Designing a nanobody against shikimate kinase

The target is shikimate kinase from a Clostridiaceae bacterium.

Target sequence: MATGVKGTGNIILIGMPGSGKSTVGPLLARRTGKGFVDTDEIIRSAEGRDLSEIVRSEGHVRFLELQERIITSMGFRDHVIATGGGVVKSDGLMRFFRQIGTIIYLDEDPSTLEQRLAPGRRLARPEGQTFMAVYEDRKPLYFRYADHVIDCRGKTVDEIVTEITEILDDE

Starting nanobody, numbered sequentially rather than by an antibody scheme: QVQLVESGGGLVQPRGSLRLSCAASGFTFSYYSISWYRQAPGKEREMVSTIVVSIGLPNYSDSVKGRFTISRDNAKNTVYLHMNSLKPEDTAVYYCNASNLPDDPWGQGTQVTVSS

A model of the two together, with the target as the first chain:
């Protein structure tokens, strides 16, 4: 039984939108011989709707519940899993990720994160909440759940992937 | 050059079957969701089916559930749409598309015509 055992071969990437999960993830998957999946794509496929539409019509709390239900129903083995920036708001989902793999936080400077975001690519947030307010709210949760933290400032995707593989090889 | 090329369309009788192919080149398609869309004359393009390729998770619109099956062949970098029990309402140009490709290109598609 693999439940409760780290190392079913998965690597879970967490971090703010713009932290490079969708650029780091595929390269890391290639270098480790793993598959790659983005949890937002899984949800979009399962629901047949854009995630922004789900949040708009059903609200943020319902979205978190839906996300947890869908993702925890799946079996992952030997995948790099890129996650939405808000997954850390779901303790049940984060406990699931810890059971199936190693959680890596891609920690990036908030000004760099904001520059990388296209205006239409942000998930819905409470009106009036700044990017920095979201960042400060989530940062303690990323640190709480991560098995390892990667300082991404000033590093290329290749350097970040190399660092991750070195950390995982030492385990 | 990143490309998705649709093929396999044609003229078919009602209740007939066709298999469409979406062949990818220039990228590793197993890192993406691949979707089939269709556009009938005078109508908006609508999603028909999608698959999260790396884990083989399919989904279908209500109008095709039970009649269409999406599948993948990772060795051939190809996604298939097997269409059974075809109806005149399925007449459309069918397109495939990959999520998160930088340019999000749409090709010429493949015509499916179900005779009435």
């Amino acid at each position: 039984m693999a439940t409760g055992v780290k190392g079913t071969g998965n690597i879970i990437l967490i971090g703010m939108p713009g932290s490079g999960k969708s650029t780091v993830g595929p390269l890391l998957a290639r270098r480790t011989g793993k598959g790659f999946v983005d949890t937002d794509e899984i949800i979009r496929s399962a629901e047949g709707r854009d995630l922004s539409e789900i949040v708009r019509s059903e609200g943020h709390v319902r979205f978190l519940e839906l996300q947890e239900r869908i993702i925890t129903s799946m079996g992952f083995r030997d995948h790099v899993i890129a996650t939405g920036g808000g997954v850390v708001k779901s303790d049940g989902l984060m406990r699931f990720f810890r059971q199936i793999g190693t959680i890596i936080y891609l920690d990036e400077d908030p000004s760099t994160l904001e520059q990388r975001l296209a205006p239409g690519r942000r998930l819905a947030r409470p009106e009036g909440q700044t990017f920095m307010a979201v960042y400060e709210d989530r940062k303690p949760l990323y640190f709480r759940y991560a098995d390892h933290v990667i300082d991404c400032r000033g590093k290329t995707v290749d350097e970040i992937v190399t660092e991750i593989t070195e950390i995982l090889d030492d385990e | 050059q990143v490309q998705l090329v649709e093929s396999g369309g044609g003229l078919v009788q009602p209740r007939g079957s066709l298999r469409l192919s979406c062949a990818a080149s220039g990228f590793t398609f197993s890192y993406y969701s691949i979707s089939w869309y269709r556009q009938a004359p005078g109508k908006e393009r609508e999603m028909v089916s999608t698959i999260v390729v790396s884990i083989g998770l399919p989904n279908y619109s209500d109008s095709v559930k039970g009649r269409f099956t999406i599948s993948r062949d990772n060795a051939k970098n190809t996604v298939y749409l097997h269409m059974n029990s075809l109806k005149p309402e399925d007449t459309a140009v069918y397109y495939c598309n990959a999520s998160n490709l930088p340019d999000d290109p749409w090709g010429q598609g493949t015509q499916v015509t179900v005779s009435s």

All structures and outcomes here come from computed predictions, and no affinity has been measured.

Trial 1. Per the model, S33T with S99R probably gives a large boost in affinity for the target. The starting nanobody cannot be placed reliably, whereas this variant settles against a target helix. Binder Thr33, in CDR1, hydrogen-bonds to target Glu41. Binder Arg99, in CDR3, forms a salt bridge with the same glutamate and lies against both it and target Arg44. A hydroxyl and a guanidinium group are natural partners for a carboxylate, and their attraction seems to outweigh any repulsion from Arg44, although the gain cannot be divided between the edits. Both are carried forward, and the variant becomes the running best.

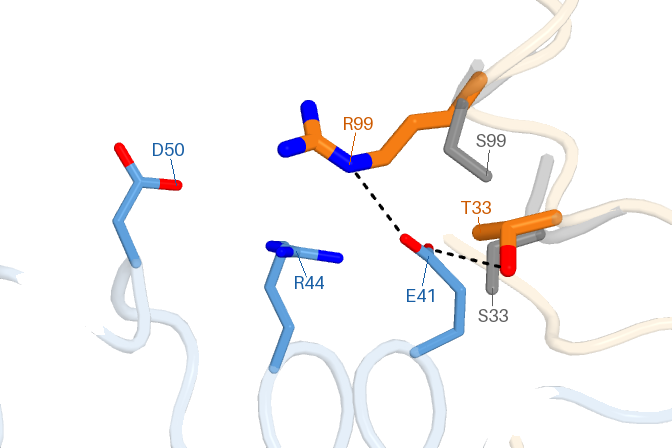
S33T and S99R are shown near target Glu41, Arg44 and Asp50, with old side chains in gray, new ones in orange and target residues in blue, as in all the close-ups. Throughout, dashed lines are the polar contacts of just the one model drawn; the discussion ignores those that don't recur across predictions.

Trial 2. The T33R and R99Y variant's predicted affinity sinks far below the running best. The edits remove the CDR1 hydrogen bond and the CDR3 salt bridge to target Glu41, and no dependable binding orientation remains. The binder still offers an arginine, now at position 33, so a positive charge somewhere in these loops appears insufficient. Its placement probably matters. Neither edit is kept.

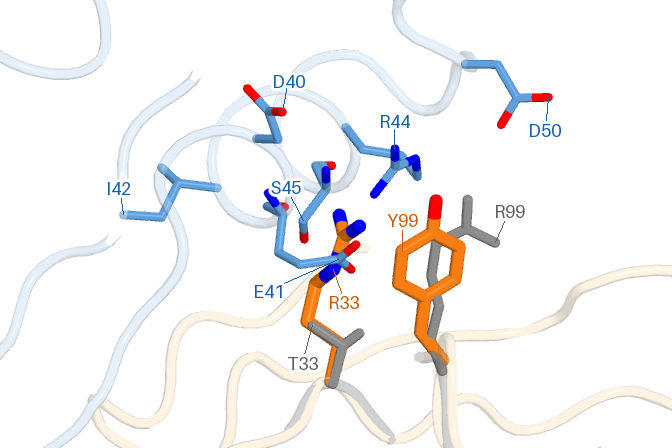
T33R and R99Y are overlaid on the earlier design's pose, near target Glu41, Ile42 and Arg44.

Trial 3. Scoring Y31I with R99S suggests much poorer binding to the target. In the running best, the CDR1 residue Tyr31 rests against target Pro26 and Ala29 in a helix and Gly35 and Phe36 in a strand, and it hydrogen-bonds to the backbone of target Arg30 and Lys34. Isoleucine is hydrophobic but lacks the broad ring, while serine cannot make the salt bridge to target Glu41. Either loss could explain why the variant has no well-defined placement, and both edits are dropped.

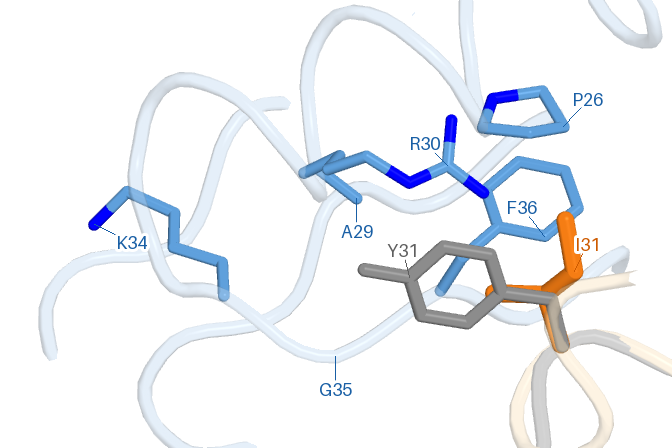
Y31I is overlaid on the earlier design's pose, among target Pro26, Ala29, Arg30, Lys34, Gly35 and Phe36.

Trial 4. V52L and R99W, within the binding region of the nanobody, are predicted to strongly disfavor binding. Binder Val52, in CDR2, sits against target Glu41, where a longer leucine could crowd the existing contacts. Tryptophan at binder position 99 supplies bulk but no charge to pair with that glutamate. The model no longer finds a convincing complex, and the running best stands.

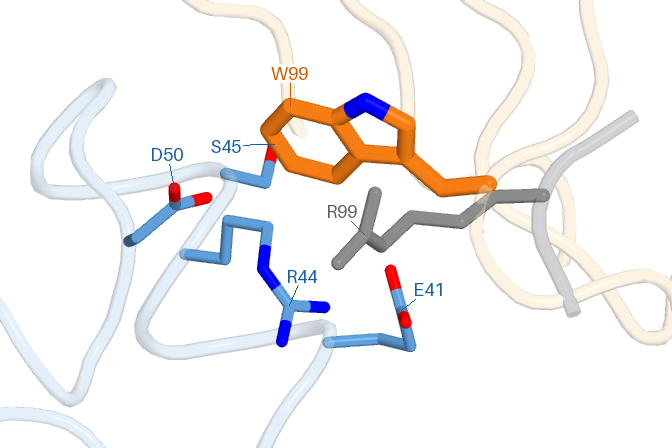
R99W is shown with target Glu41, Arg44, Ser45 and Asp50.

Trial 5. The computed verdict on T50D with L57S is that the pair is highly detrimental. Both positions are in CDR2, where Thr50 only grazes target Ser45 and Leu57 makes a hydrophobic contact with target Ile42. Serine would cover little of that isoleucine, and aspartate brings a negative charge toward the helix carrying target Glu41. Either may contribute to the loss of a reliable binding mode, and neither is retained.

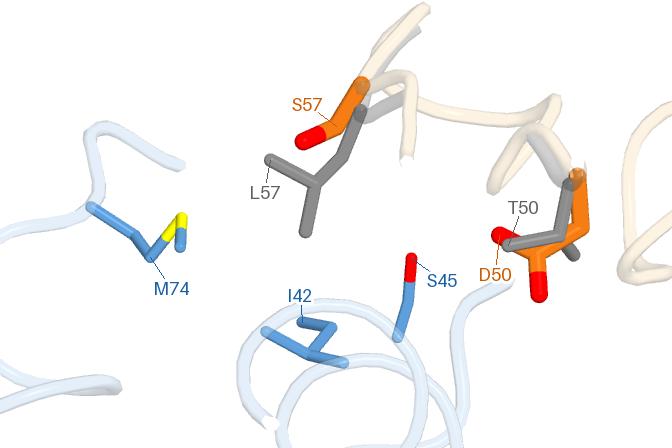
T50D and L57S are overlaid on the earlier design's pose, near target Ile42, Ser45 and Met74.

Trial 6. T50E and R99E, applied to this binder, are expected to yield a much looser complex. Binder Thr50 has only its light contact with target Ser45 to lose, but reversing the charge at position 99 replaces the salt bridge to target Glu41 with a likely repulsion. Glutamate might in principle pair with target Arg44, yet no credible arrangement emerges. The running best is unchanged.

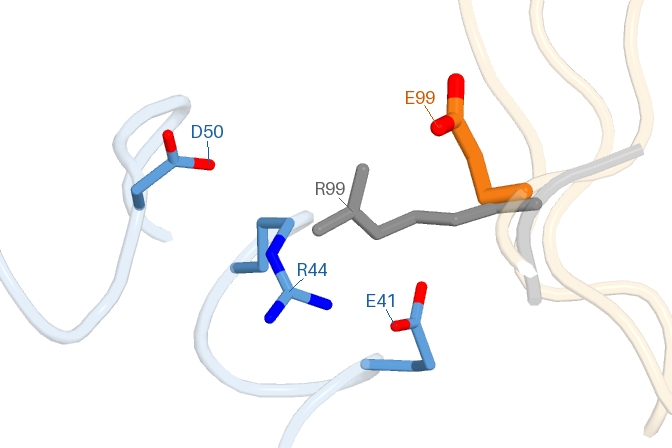
R99E is overlaid on the earlier design's pose, beside target Glu41, Arg44 and Asp50.

Trial 7. Per the model, Y31D with T33L probably lowers affinity sharply. Aspartate puts a small charged group where the binder's ring covered the largely nonpolar patch around target Pro26, Ala29 and Phe36. Leucine has no hydroxyl to hydrogen-bond with target Glu41. The binder's position becomes uncertain even with Arg99 present, which suggests that the arginine cannot hold the interface alone. Both edits are discarded.

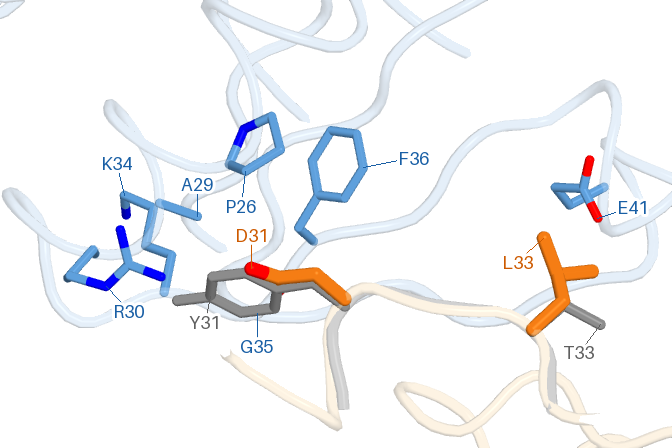
Y31D and T33L are overlaid on the earlier design's pose, with target Pro26, Ala29, Phe36 and Glu41 among the residues drawn.

Trial 8. With I55V and R99Q, computed affinity falls well below the running best. Binder Ile55, in CDR2, nestles against target Ile42, and valine shortens it by one carbon. Glutamine can donate hydrogen bonds but cannot reproduce the ionic pairing of binder Arg99 with target Glu41. The variant docks in no dependable way and is set aside. The lost charge is a plausible cause, though the effect of the valine is not isolated.

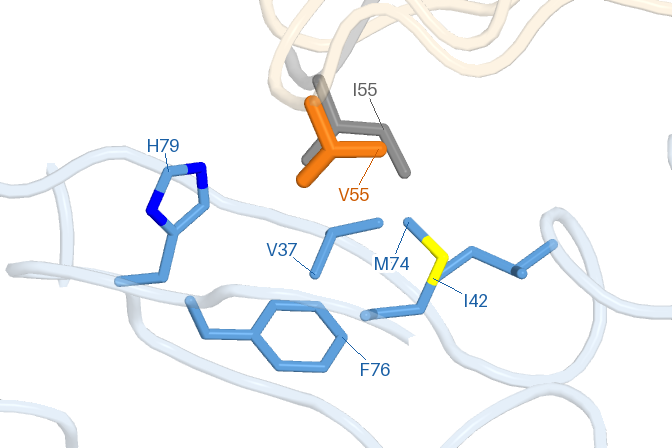
I55V is shown with target Val37, Ile42, Met74, Phe76 and His79.

Trial 9. Scoring Y31D with R99S points to far weaker binding. The binder gives up both its ring against target Pro26, Ala29, Gly35 and Phe36 and its salt bridge to target Glu41, and the model cannot settle on an orientation. Each edit has appeared before with a different partner and a similar result, which casts suspicion on both without separating their costs. Neither is carried forward.

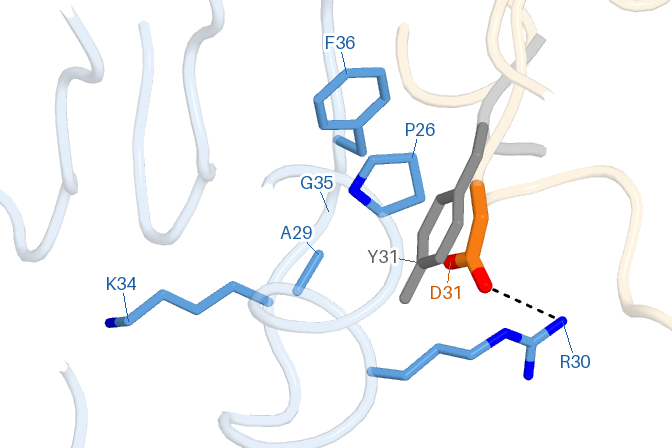
Y31D is shown with target Pro26, Ala29, Arg30, Lys34, Gly35 and Phe36.

Trial 10. T28Y and Y31M, both in CDR1, are predicted to weigh heavily against binding. Binder Thr28 just brushes target Arg30, and tyrosine adds considerable bulk at that edge. Methionine at position 31 is hydrophobic but flexible, and it may fit the target's helix and strand less well than a rigid, flat ring. An aromatic residue three positions earlier does not rescue the complex, which loses its defined geometry. The running best stays.

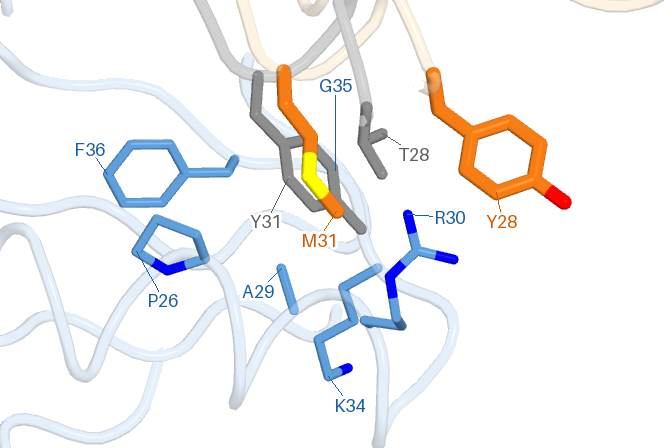
T28Y and Y31M are shown near target Pro26, Ala29, Arg30 and Phe36.

Trial 11. The model judges the T33L and S54V variant to be markedly worse. Binder Ser54, in CDR2, hydrogen-bonds to the backbone of target Phe36 and to target His79, both in strands, while binder Thr33 bonds to target Glu41. The edits replace both hydroxyl-bearing side chains with hydrocarbon, which would leave those polar groups without their partners. No trustworthy placement results, and the edits are dropped.

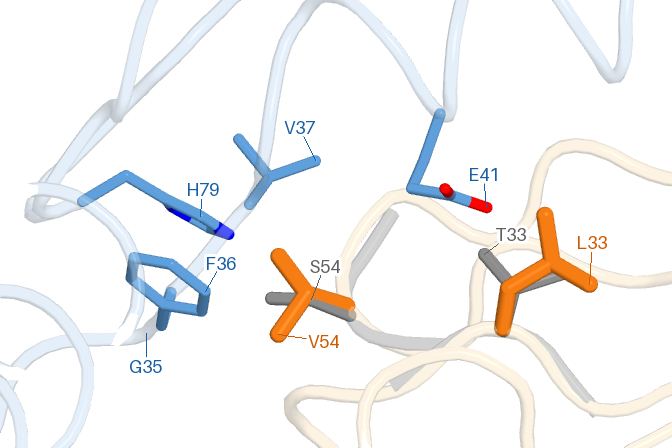
T33L and S54V are overlaid on the earlier design's pose, near target Phe36, Glu41 and His79.

Trial 12. Applying S54H and N59H to CDR2 yields a binder predicted to be far looser. Histidine can form hydrogen bonds, but its ring probably cannot adopt the close geometry that binder Ser54 has with target Phe36 and His79. With the earlier valine, this hints that position 54 needs to be both small and polar. However, the second histidine also replaces binder Asn59, which lies against target Ser45, so the failure to find a clear binding mode has another possible source. Neither edit is kept.

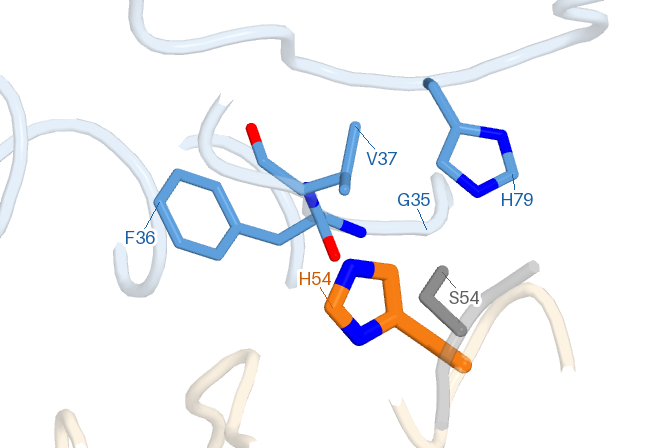
S54H is overlaid on the earlier design's pose, beside target Gly35, Phe36, Val37 and His79.

Trial 13. Per the model, V52Q with R99E probably causes a steep drop in affinity. Both positions adjoin target Glu41. Glutamine replaces the compact binder Val52 with a longer polar chain, and glutamate again sets a negative charge where binder Arg99 made its salt bridge. The complex becomes ill-defined, and the running best holds. Both substitutions at position 52 have come with loss of the arginine, so the valine's own importance remains unknown.

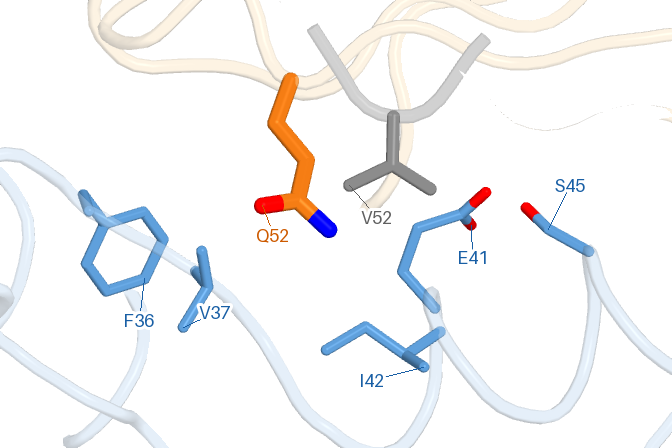
V52Q is shown with target Phe36, Val37, Glu41, Ile42 and Ser45.

Trial 14. The P58T and D103G variant's predicted affinity rises above the running best. Binder position 58, in CDR2, makes only glancing contact with target Ser45 as either proline or threonine. Position 103, in CDR3, has no persistent contact with the target before or after. The contacts therefore do not explain the gain, though altered loop flexibility or the removal of a negative charge could contribute. Both edits are carried forward into a new running best.

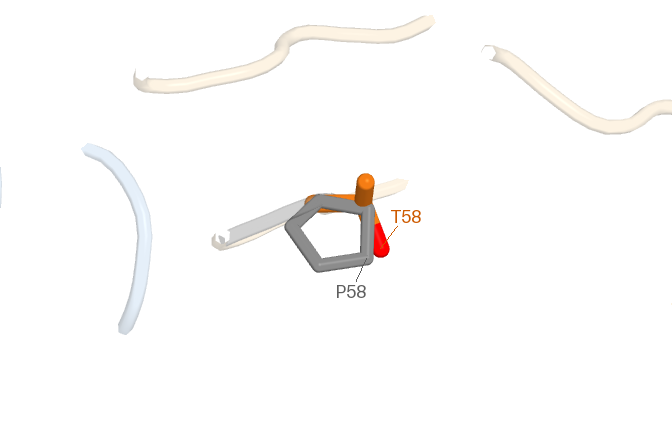
P58T is shown, with no target residue close enough to be drawn.

Trial 15. Scoring Y31F with L101A suggests better binding to the target. In the running best, binder Tyr31 lies against target Pro26, Ala29, Arg30, Gly35 and Phe36. Phenylalanine preserves all of this packing while giving up the hydrogen bonds to the backbone of target Arg30 and Lys34. The ring thus seems to matter more than the hydroxyl, consistent with the poor results for variants carrying isoleucine, aspartate or methionine here. Binder position 101, in CDR3, makes no lasting target contact as leucine or alanine. The improvement cannot be assigned to either edit, and both join the running best.

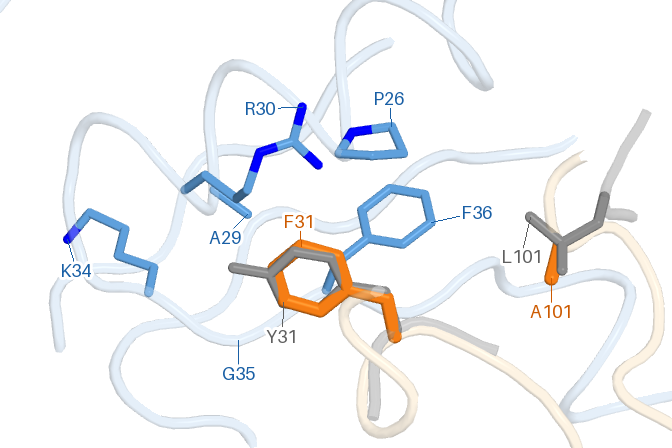
Y31F and L101A are shown, with target Pro26, Ala29, Arg30, Lys34, Gly35 and Phe36.

Trial 16. F31G and L57R, in CDR1 and CDR2 respectively, strongly disfavor binding in the prediction. Glycine removes the binder's ring altogether, uncovering the patch around target Pro26 and Phe36. Arginine introduces a long, charged side chain where binder Leu57 rests against target Ile42 and Ser45. As with serine at position 57, a polar replacement may suit the isoleucine poorly, though the missing ring could be enough to leave the binder without a reliable placement. Both edits are discarded.

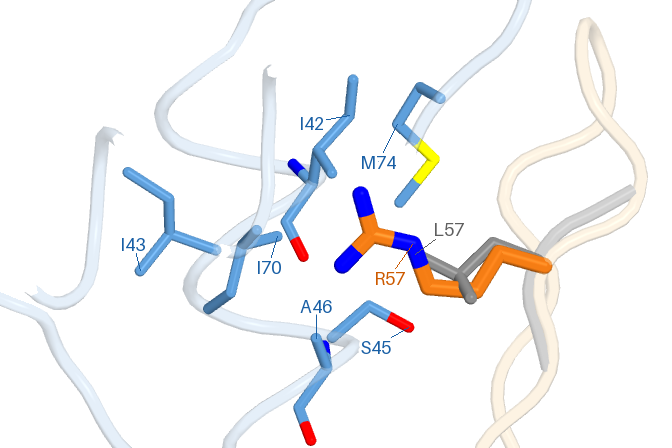
L57R is overlaid on the earlier design's pose, near target Ile42, Ser45, Ala46 and Met74.

Trial 17. For S30D with N59M, the computed verdict is a large loss. The variant still has a defined placement, and binder position 30, in CDR1, skims target Phe36 as either serine or aspartate. Methionine at position 59 stays against target Ser45 but loses the hydrogen bond that asparagine made to its backbone. Elsewhere, binder Thr33 and Asn100 lose their hydrogen bonds to target Glu41, and binder Leu57 loses contact with target Ser45. These wider changes suggest a shift along the helix, which either edit might cause. Neither is retained.

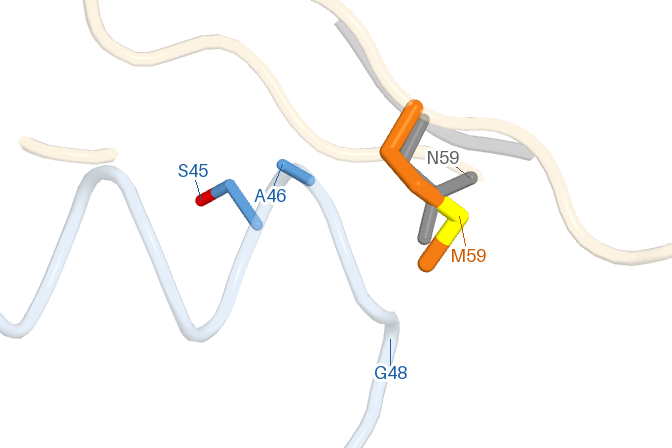
N59M is shown with target Ser45, Ala46 and Gly48.

The best design overall is the variant from trial 15, which carries Y31F, S33T, P58T, S99R, L101A and D103G. It is predicted to bind far better than the starting nanobody, and its interface is modelled with confidence.

Final sequence: QVQLVESGGGLVQPRGSLRLSCAASGFTFSFYTISWYRQAPGKEREMVSTIVVSIGLTNYSDSVKGRFTISRDNAKNTVYLHMNSLKPEDTAVYYCNARNAPGDPWGQGTQVTVSS

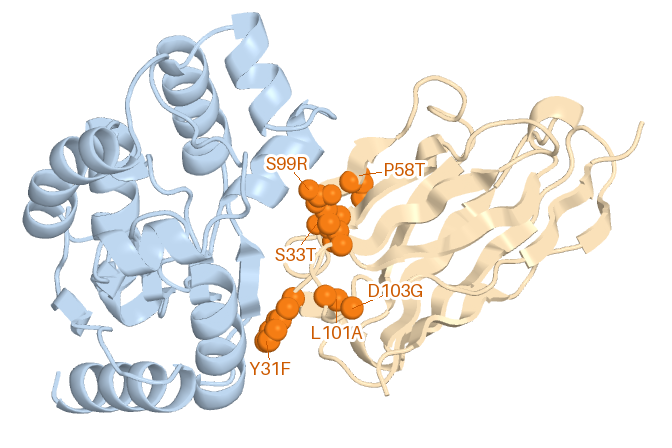
The whole final complex is shown with the target in pale blue, the binder in pale orange and the side chains that differ from the start as orange spheres.

The predictions favor a binder that surrounds target Glu41 with polar partners: an arginine at position 99 for the salt bridge, despite nearby target Arg44, and hydrogen bonds from Thr33 and Asn100. They also favor an aromatic ring at binder position 31, over target Pro26, Ala29, Arg30, Gly35 and Phe36, with no need for a hydroxyl. In CDR2, the preferred arrangement has a small polar Ser54 bonding to target His79 and the Phe36 backbone, aliphatic Ile55 and Leu57 covering target Ile42, and Asn59 bonding to the backbone of target Ser45.

The changes to avoid, on these predictions, are neutral or acidic residues at binder position 99, nonaromatic ones at 31, polar ones at 57, and bulkier replacements for the hydrogen-bonding side chains at 33, 54 and 59. Because every trial pairs edits, these preferences are inferences from the combined results. Binder positions 58, 101 and 103, which make little or no contact with the target, appear to leave room for change.